# Antibody Contacts on an Archaeal Flagella Cluster Protein

The starting design was an antibody Fv modelled against a flagella cluster protein from Archaea.

Target sequence, possibly a single domain: MASVENIDEMKSYLTPREENEMTASYQNTTSIACPVCEESFDYLVVCKRPETSLSLGKVMNLCTVTNEDGRLFLFTHE

Starting heavy and light chains: VH: QVQLVQSGAEVKKPGSSVKVSCKASGYSSTIQYIHWVRQAPGQGLEWMGWIRPRRGRIQYNEKFKGRVTITADKSTSTAYMELSSLRSEDTAVYYCARGYFTLGYWGQGTTVTVSS VL: DIQMTQSPSSLSASVGDRVTITCKASQNIINFLAWYQQKPGKAPKSLISSASKLQSGVPSRFSGSGSGTDFTLTISSLQPEDFATYFCQQSLFGRYTFGQGTKVEIK

Computed backbone of the complex, before any changes:
């Protein structure tokens, strides 16, 4: 499984939005490149549990990586 | 632990080229940037460019007007910076560094001296 | 390119003094600002990321503040080992610019 070194640093450059027991979402307001596909992304969703339910509202592309602790980070592309 | 080990010091004549290597321990398929930064004697830090080794994406500082070439070899975990048409003003310590927004890991530096 | 201007270029201070170094960006860089310490003959060491986030292992006497165009590095009580040159660096939009540096001399 691919991982991104220091991916947690990314959160410091994004705008926090919604957070609950399952996830925390952060909006990309500065056109930061996705670490996976190198295209701009819309949101970062950090999964707080090993099992998570997501409602995306519509079909979209997701790029997935893990941090050093194995936590899942999802980058949304609309 | 990430360590960046650079090639040794070089003495060059004006008009020649130099190629500096930067070998990373722990270099993996993980997405990251490798930067090159130089520092002339008694001067500040000057960013030269970066490479993302995974796909080979590169960004250069325009100041170097096509004189700099940055490459990487994923199989050896080594990045390279080549500077051509050397001038005495290119005398500096050349560092490689690793980071995404903040350059958290630095090589020991490679002194390049350009003299007649 | 975004230009970074530091002040002062150099300063002398005594052990225990509060030291303030400023960095000004030529345009809004939000919080895409890092601070580095460099001792003679050594590679730079990162101190602060994202304008105010202290890096692991960096003493708590170091702090960063500011956003937009005006940023400050503060050393609350200067120690002998803080003799060094300090640099700010911006990273907005994949291009990198360093300030010219501030040399801190200990009396």
């Amino acid at each position: 499984m691919a991982s991104v070194e220091n991916i947690d640093e990314m959160k410091s450059y994004l705008t926090p939005r919604e957070e609950n027991e399952m996830t925390a979402s952060y909006q990309n307001t500065t056109s930061i490149a996705c670490p996976v596909c190198e295209e701009s992304f819309d949101y970062l969703v950090v999964c707080k549990r090993p099992e998570t339910s997501l409602s995306l509202g519509k079909v979209m592309n997701l790029c997935t990586v893990t941090n050093e602790d194995g936590r899942l980070f999802l980058f949304t592309h609309e | 632990q990430v360590q960046l080990v650079q090639s040794g010091a070089e003495v060059k004549k004006p008009g020649s080229s130099v190629k500096v290597s930067c070998k990373a321990s722990g270099y993996s398929s993980t997405i990251q940037y490798i930067h090159w930064v130089r520092q002339a004697p008694g001067q500040g830090l000057e960013w030269m460019g970066w490479i993302r080794p995974r796909r080979g994406r590169i960004q250069y500082n325009e100041k170097f007007k096509g004189r700099v070439t940055i490459t990487a070899d994923k199989s050896t975990s080594t990045a390279y910076m080549e500077l051509s048409s050397l001038r005495s003003e290119d005398t500096a310590v050349y560092y490689c560094a690793r980071g995404y927004f903040t350059l958290g890991y630095w090589g020991q530096g490679t002194t390049v001296t350009v003299s007649s | 390119d975004i230009q970074m201007t530091q002040s002062p270029s150099s300063l002398s201070a005594s052990v225990g003094d509060r030291v303030t170094i400023t960095c000004k960006a030529s345009q809004n860089i939000i919080n895409f600002l890092a601070w580095y310490q460099q001792k003679p003959g050594k590679a730079p060491k990162s101190l602060i990321s994202s304008a105010s986030k202290l890096q692991s292992g960096v003493p708590s006497r170091f702090s960063g503040s500011g956003s937009g165009t005006d940023f400050t590095l503060t050393i609350s009580s200067l120690q002998p080992e803080d003799f060094a040159t300090y640099f700010c660096q911006q990273s907005l939009f994949g291009r990198y610019t360093f300030g010219q540096g501030t040399k801190v001399e200990i009396k």

Residues are numbered sequentially along each chain, not by an antibody convention. All structures and binding outcomes here were computed, and none was measured in an experiment.

Heavy F101 lay against target E9, M10, Y13 and I32, beside heavy Y100, while light N31, F32 and S50 gathered around target S12 and Y13. Heavy R52, R54, R55 and R57 faced the target loop from P35 to E38, and heavy R98 formed a salt bridge with target E5. Each new design was compared with the baseline, the best design up to that point.

## 1. Heavy R55→K and light I30→L

With heavy R55→K and light I30→L, predicted affinity was lower. In CDR-H2, the arginine had hydrogen-bonded to the backbone of target C37 and rested against E38; the CDR-L1 isoleucine had only grazed target T30. Both swaps were conservative, yet no reliable pose emerged, leaving the cause unclear. The starting design remained the baseline.

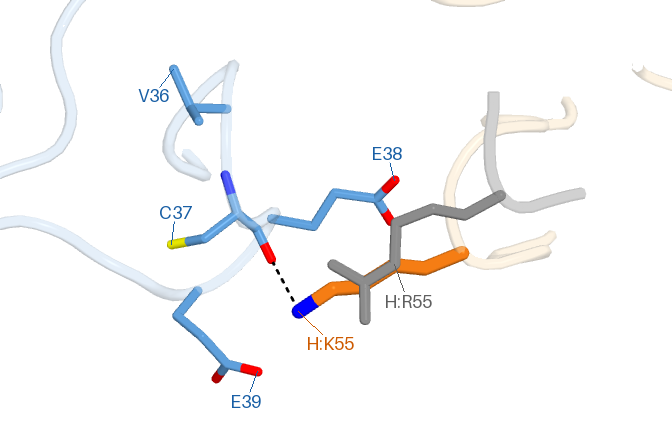
Heavy R55→K near target V36, C37, E38 and E39, with the old side chain gray, the new one orange and target residues blue. Dashes in these pictures mark polar contacts in a single prediction; the text follows the consensus of the predictions, so the two can differ.

## 2. Heavy R98→S and light S49→R

Heavy R98→S with light S49→R was predicted to bind worse, and the complex could not be modelled confidently. Serine could not replace the CDR-H3 arginine's salt bridge to target E5. The light framework swap also put a long side chain where a small one had skimmed target E9 and Y13. Either might have been responsible.

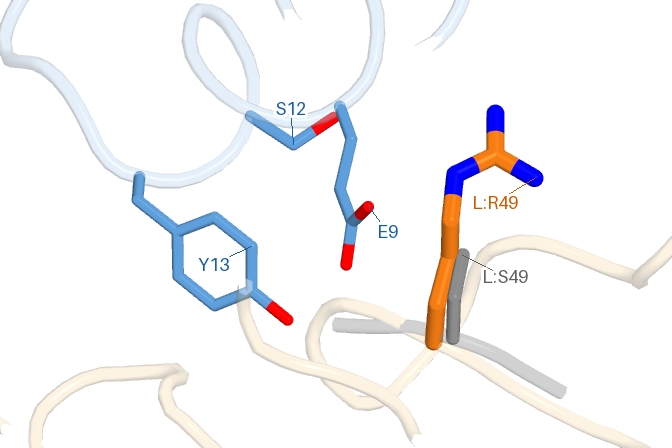
Light S49→R beside target E9, S12 and Y13.

## 3. Heavy S28→T and heavy I58→T

Swapping heavy S28→T and heavy I58→T left predicted affinity about the same. Neither position, in CDR-H1 and CDR-H2 respectively, made steady contact with the target before or after, which probably explained the indifference. The baseline stood.

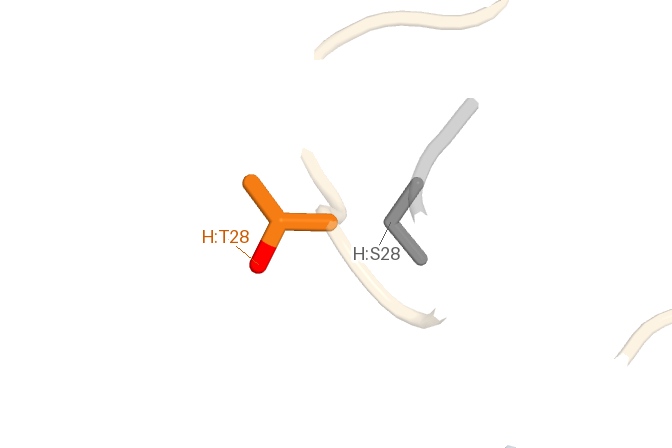
Heavy S28→T, with no target residue close enough to draw.

## 4. Heavy F101→E and light F93→W

The design carrying heavy F101→E and light F93→W was far inferior by the score and had no dependable pose. The CDR-H3 phenylalanine had covered target E9, M10, Y13 and I32, whereas light F93 had merely brushed target T30. Putting a carboxylate on that largely hydrophobic patch, beside another glutamate, was the likelier problem, though it was not tested alone.

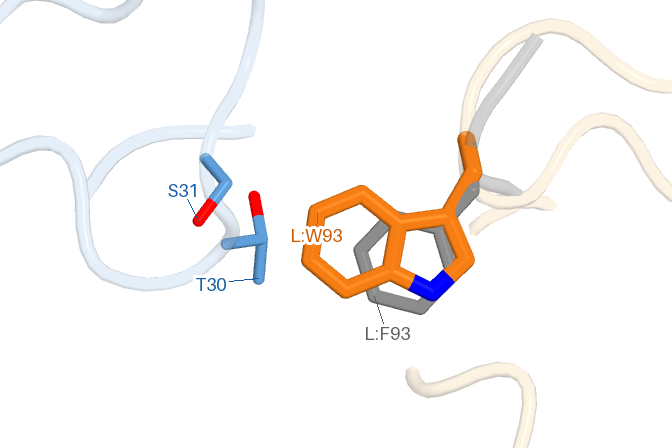
Light F93→W near target T30 and S31, with the variant laid onto the earlier pose.

## 5. Heavy Y100→E and light F93→N

Heavy Y100→E together with light F93→N was predicted to bind far better. In CDR-L3, asparagine gained a hydrogen bond to target S31, suggesting that a small polar group suited this edge. In CDR-H3, tyrosine had packed against target M10 and hydrogen-bonded to the A33 backbone; glutamate only grazed M10, I32 and A33. These contacts did not readily explain so large a gain, and neither swap could be credited separately. Both entered the baseline.

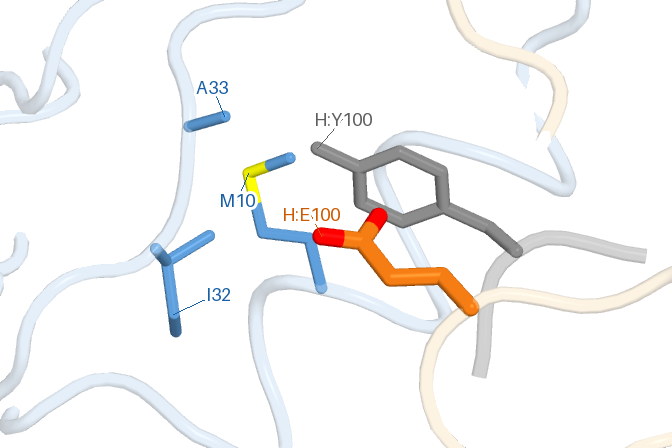
Heavy Y100→E beside target M10, I32 and A33.

## 6. Heavy Y33→L and heavy R55→K

The predicted effect of heavy Y33→L and heavy R55→K was positive. Leucine gave up the tyrosine's faint contact with target A33. Lysine still lay against target C37 but lost the arginine's backbone hydrogen bond there and its contact with E38.

The pose shifted, and CDR-H1 gained contacts: heavy Y27 met target V4, heavy S29 hydrogen-bonded to target E5, and heavy I31 packed against that same glutamate. These may have outweighed the loss of the heavy R57 salt bridge to target E39 and the light N93 bond to target S31. Both swaps were carried forward. R55→K had fared differently in design 1, so its partner swap or background evidently mattered.

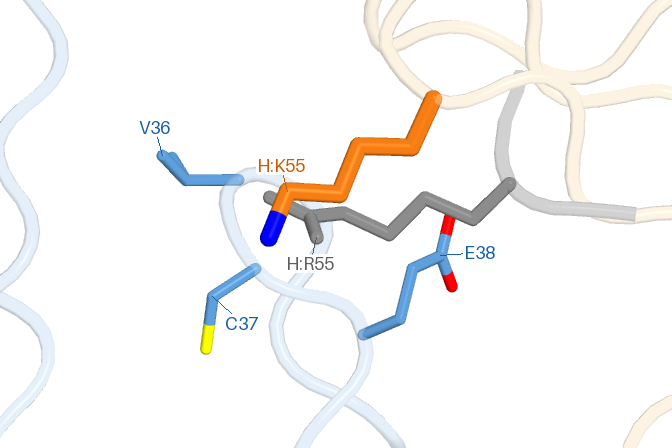
Heavy R55→K beside target V36, C37 and E38.

## 7. Heavy Y27→F and light F32→Q

Predicted affinity was much lower with heavy Y27→F and light F32→Q. Heavy position 27 lost target V4, and the light glutamine kept only Y13 of the ring's three target partners, Y13, T30 and I32. As the pose moved, light S50 gained a hydrogen bond to target Y13, but heavy F101 lost its backbone bond to target E9. Reduced nonpolar packing was a plausible cause.

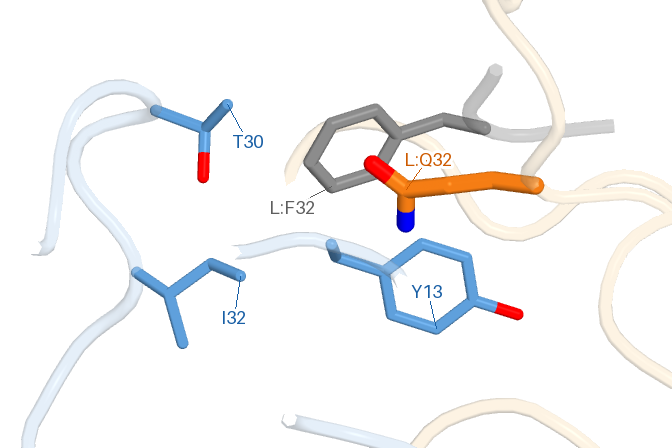
Light F32→Q near target Y13, T30 and I32.

## 8. Heavy S29→Q and heavy F101→W

Heavy S29→Q and heavy F101→W were expected to reduce affinity. Glutamine lost the serine's hydrogen bond to target E5. Tryptophan covered the same four target residues as phenylalanine, but without the backbone bond to E9. In the shifted pose, heavy Y27 left target V4 and heavy I31 left target E5 and V65. A salt bridge from heavy R98 to target E5 apparently did not compensate.

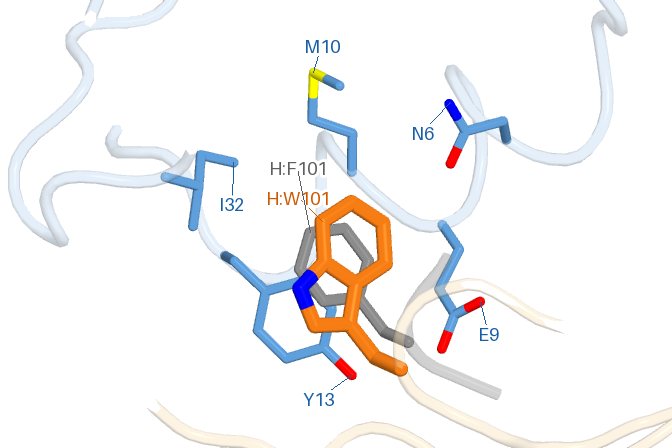
Heavy F101→W among target N6, E9, M10, Y13 and I32.

## 9. Heavy S29→R and light N31→T

Pairing heavy S29→R with light N31→T had a strongly negative predicted effect. Despite its complementary charge, arginine hardly reached target E5, and heavy Y27 lost target V4. The shorter threonine gave up asparagine's hydrogen bond to the target S12 backbone and only brushed Y13. Both chains thus lost contacts.

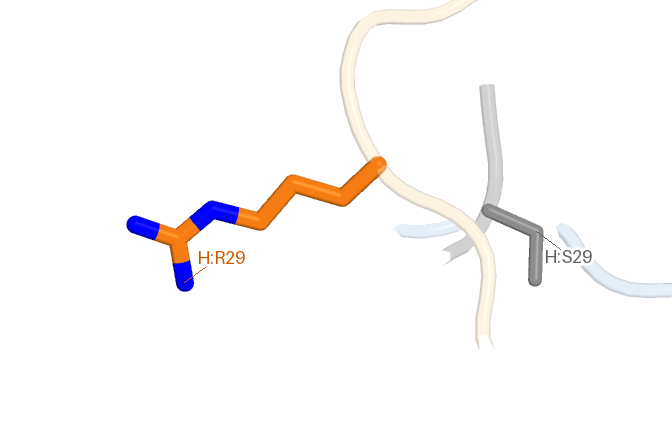
Heavy S29→R, with the old binder laid onto the new pose and no target residue close enough to draw.

## 10. Heavy Y27→L and light I30→T

The combination of heavy Y27→L and light I30→T was inferior by the score. Leucine did not maintain the contact with target V4, and threonine lost a marginal one with target T30. The pose shifted so that heavy T30 replaced heavy S29 in bonding to target E5, while heavy F101 lost its backbone bond to target E9. As in design 7, replacing the tyrosine may have loosened CDR-H1.

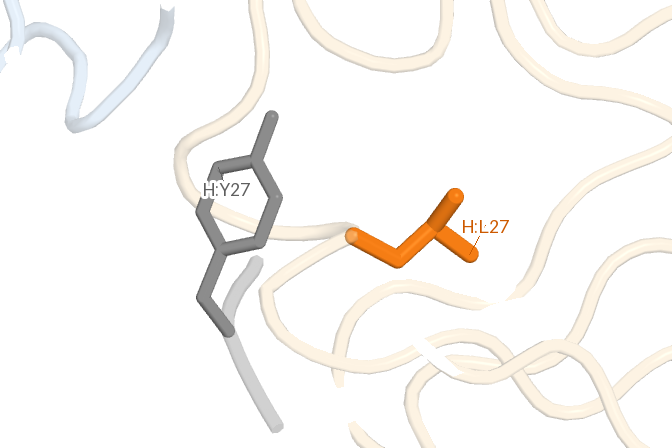
Heavy Y27→L, with the old binder laid onto the new pose and no target residue within drawing range.

## 11. Heavy R52→T and light S49→W

With heavy R52→T and light S49→W, the design was predicted to bind far worse, and its placement was uncertain. The arginine had packed against target P35 and E38 and formed a salt bridge with E38; threonine had neither its reach nor its charge. Tryptophan might also have crowded target E9 and Y13.

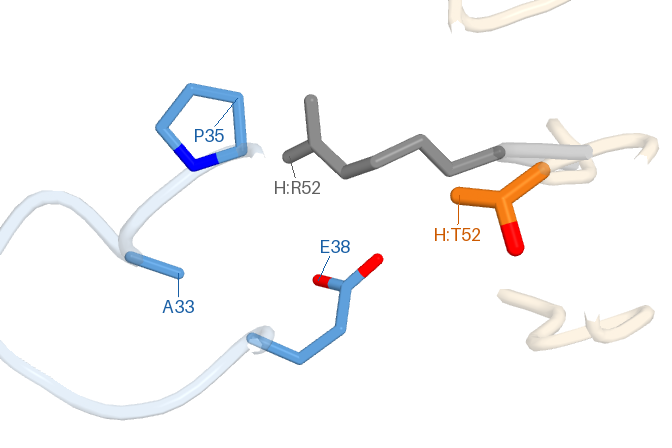
Heavy R52→T near target A33, P35 and E38, with the variant laid onto the earlier pose.

## 12. Heavy F101→W and light F32→I

Heavy F101→W with light F32→I gave a much lower predicted affinity. Tryptophan again kept the packing but lost the backbone bond to target E9. Isoleucine, like glutamine earlier, retained target Y13 but lost T30 and I32, suggesting that a broad ring mattered beyond hydrophobicity alone. CDR-H1 also rearranged: heavy Y27 moved to target S3 and E5, heavy I31 moved to target V4, and heavy S29 lost its hydrogen bond.

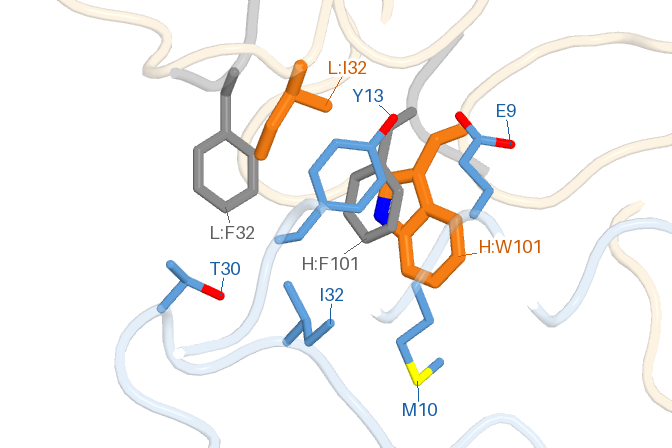
Heavy F101→W and light F32→I around target E9, M10, Y13, T30 and I32.

## 13. Heavy S29→E and heavy R52→Y

Heavy S29→E and heavy R52→Y were expected to reduce affinity sharply, and no trustworthy pose was found. The first put a negative charge where serine had bonded to target E5; the second removed the positive charge paired with target E38. Both plausibly worsened the match to this acidic surface.

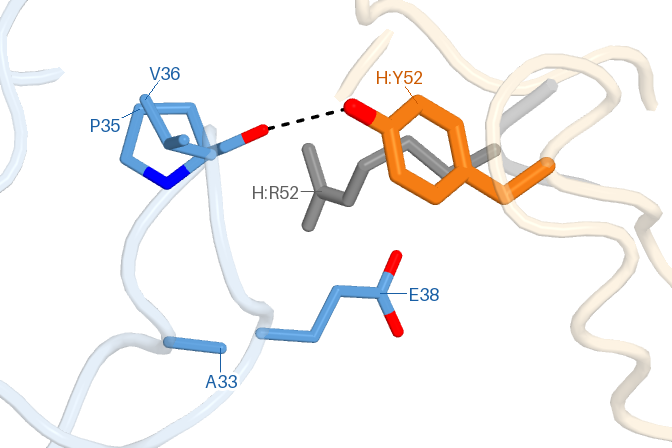
Heavy R52→Y near target A33, P35, V36 and E38.

## 14. Heavy S29→R and light N31→Q

The design with heavy S29→R and light N31→Q was far inferior by the score. Glutamine preserved both of asparagine's contacts, with target S12 and Y13. Arginine only skimmed target V4 and E5, and heavy Y27 again lost target V4, although the heavy T30 backbone gained a bond to target E5. With the light contacts intact, the arginine was the stronger suspect, here and in design 9.

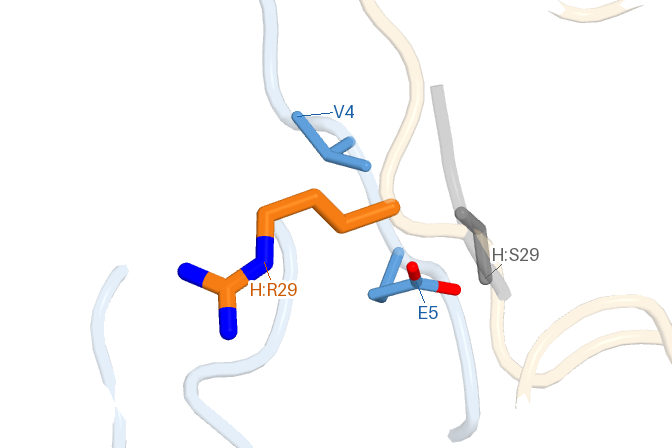
Heavy S29→R near target V4 and E5, with the old binder laid onto the new pose.

## 15. Heavy S29→T and heavy F101→R

For heavy S29→T and heavy F101→R, the predicted effect was strongly negative, with no reliable complex. Threonine kept a hydroxyl at the position facing target E5 but added a methyl group. Arginine, like glutamate in design 4, brought charge to the patch around target M10, Y13 and I32, probably the more disruptive change.

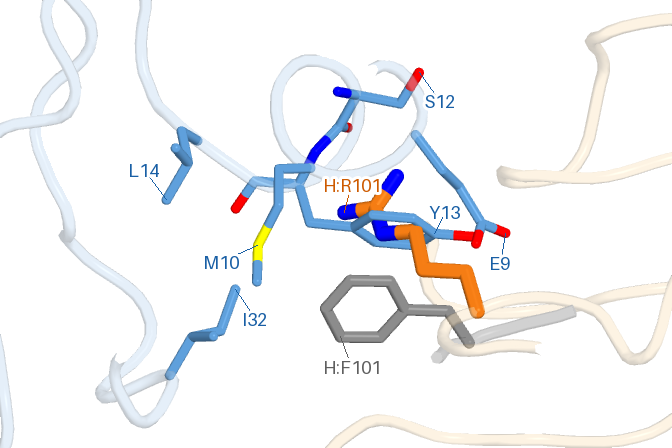
Heavy F101→R among target E9, M10, S12, Y13, L14 and I32, with the variant laid onto the earlier pose.

## 16. Heavy S29→G and heavy R57→W

Heavy S29→G alongside heavy R57→W was predicted to bind much worse. Glycine removed the hydroxyl available to target E5, and tryptophan replaced a positive side chain resting on target E38 with a bulky neutral one. Without a confident model, their contributions could not be separated.

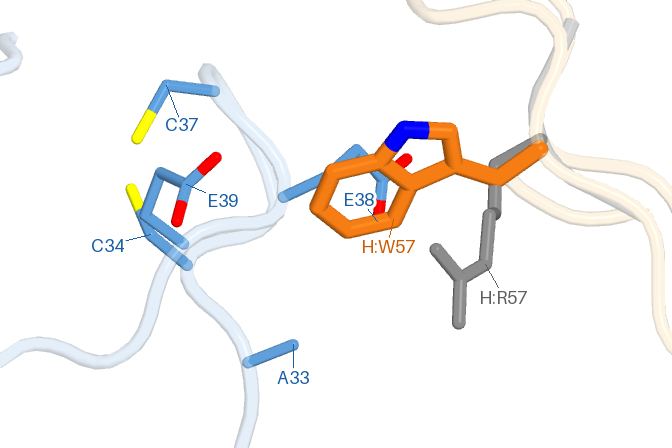
Heavy R57→W near target A33, C34, C37, E38 and E39, with the variant laid onto the earlier pose.

## 17. Heavy F101→L and light F32→I

Predicted affinity was far lower after heavy F101→L and light F32→I, and the pose was unresolved. Both phenylalanines had contacted target Y13 and I32. The replacements were still hydrophobic, but their smaller, branched side chains probably could not cover the same surface.

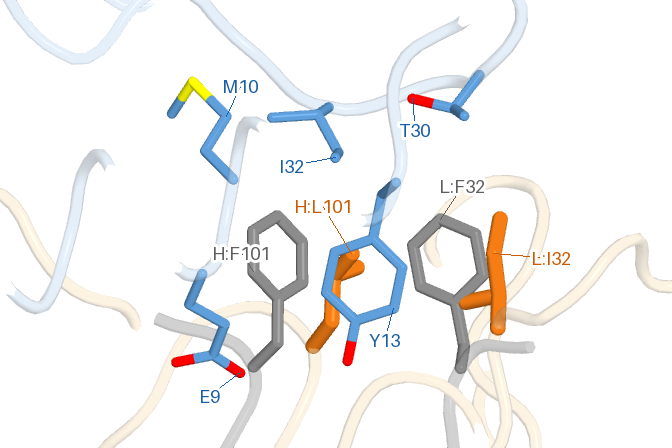
Heavy F101→L and light F32→I around target E9, M10, Y13, T30 and I32.

## 18. Heavy S28→D and heavy E100→H

Heavy S28→D with heavy E100→H was expected to reduce affinity greatly, and it yielded no dependable pose. The serine had lightly touched target S3 and V4, and the glutamate had by now settled against target M10. Aspartate may have been repelled by nearby target E5, or histidine may have fitted poorly; the contacts did not settle which.

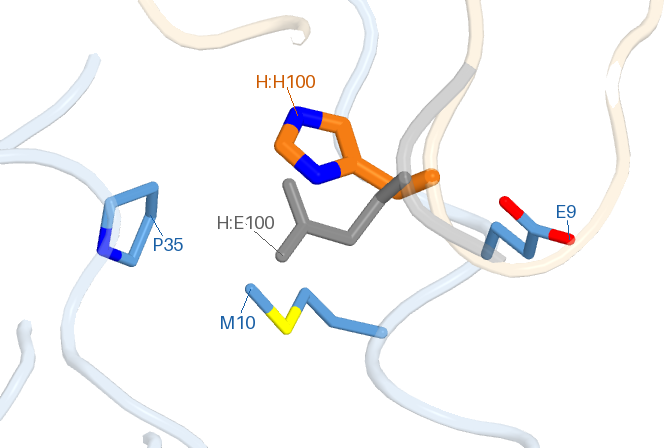
Heavy E100→H near target E9, M10 and P35, with the variant laid onto the earlier pose.

## The resulting design

Design 6 was the best overall. It carried heavy Y33→L, R55→K and Y100→E with light F93→N, had a confidently modelled interface, and was predicted to bind far better than the start.

Final heavy and light chains: VH: QVQLVQSGAEVKKPGSSVKVSCKASGYSSTIQLIHWVRQAPGQGLEWMGWIRPRKGRIQYNEKFKGRVTITADKSTSTAYMELSSLRSEDTAVYYCARGEFTLGYWGQGTTVTVSS VL: DIQMTQSPSSLSASVGDRVTITCKASQNIINFLAWYQQKPGKAPKSLISSASKLQSGVPSRFSGSGSGTDFTLTISSLQPEDFATYFCQQSLNGRYTFGQGTKVEIK

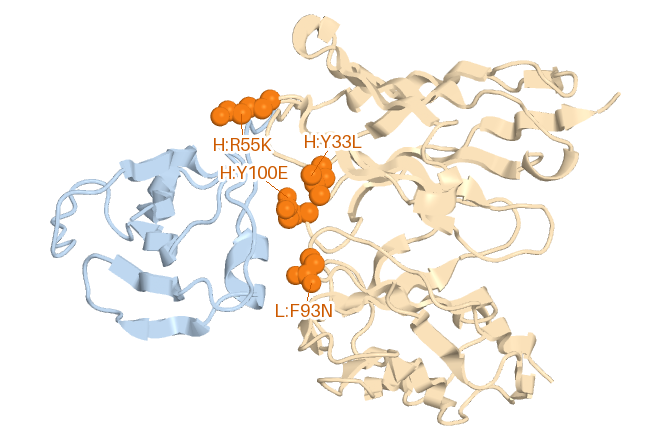
The whole final complex, with the target pale blue, the binder pale orange and side chains differing from the start shown as orange spheres.

## What the predictions favored

Because swaps came in pairs, these preferences were inferences. The predictions favored phenylalanine at heavy 101 and light 32, together covering target M10, Y13 and I32. Designs with charged, polar or aliphatic replacements there fared worse, as did those with the larger tryptophan at heavy 101. Around these rings, heavy T102 hydrogen-bonded to target E9, and an amide at light 31 reached the target S12 backbone.

Near target V4 and E5, the predictions favored tyrosine at heavy 27 and a small serine at heavy 29, with heavy I31 packing alongside. The target loop from P35 to E38 was best matched by basic CDR-H2 residues, especially heavy R52 with its salt bridge. Glutamate at heavy 100 and asparagine at light 93 were favored as a pair. The changes to avoid were replacing the two central rings, disturbing the CDR-H1 contacts, removing positive charge near target E38 and adding bulk at light 49.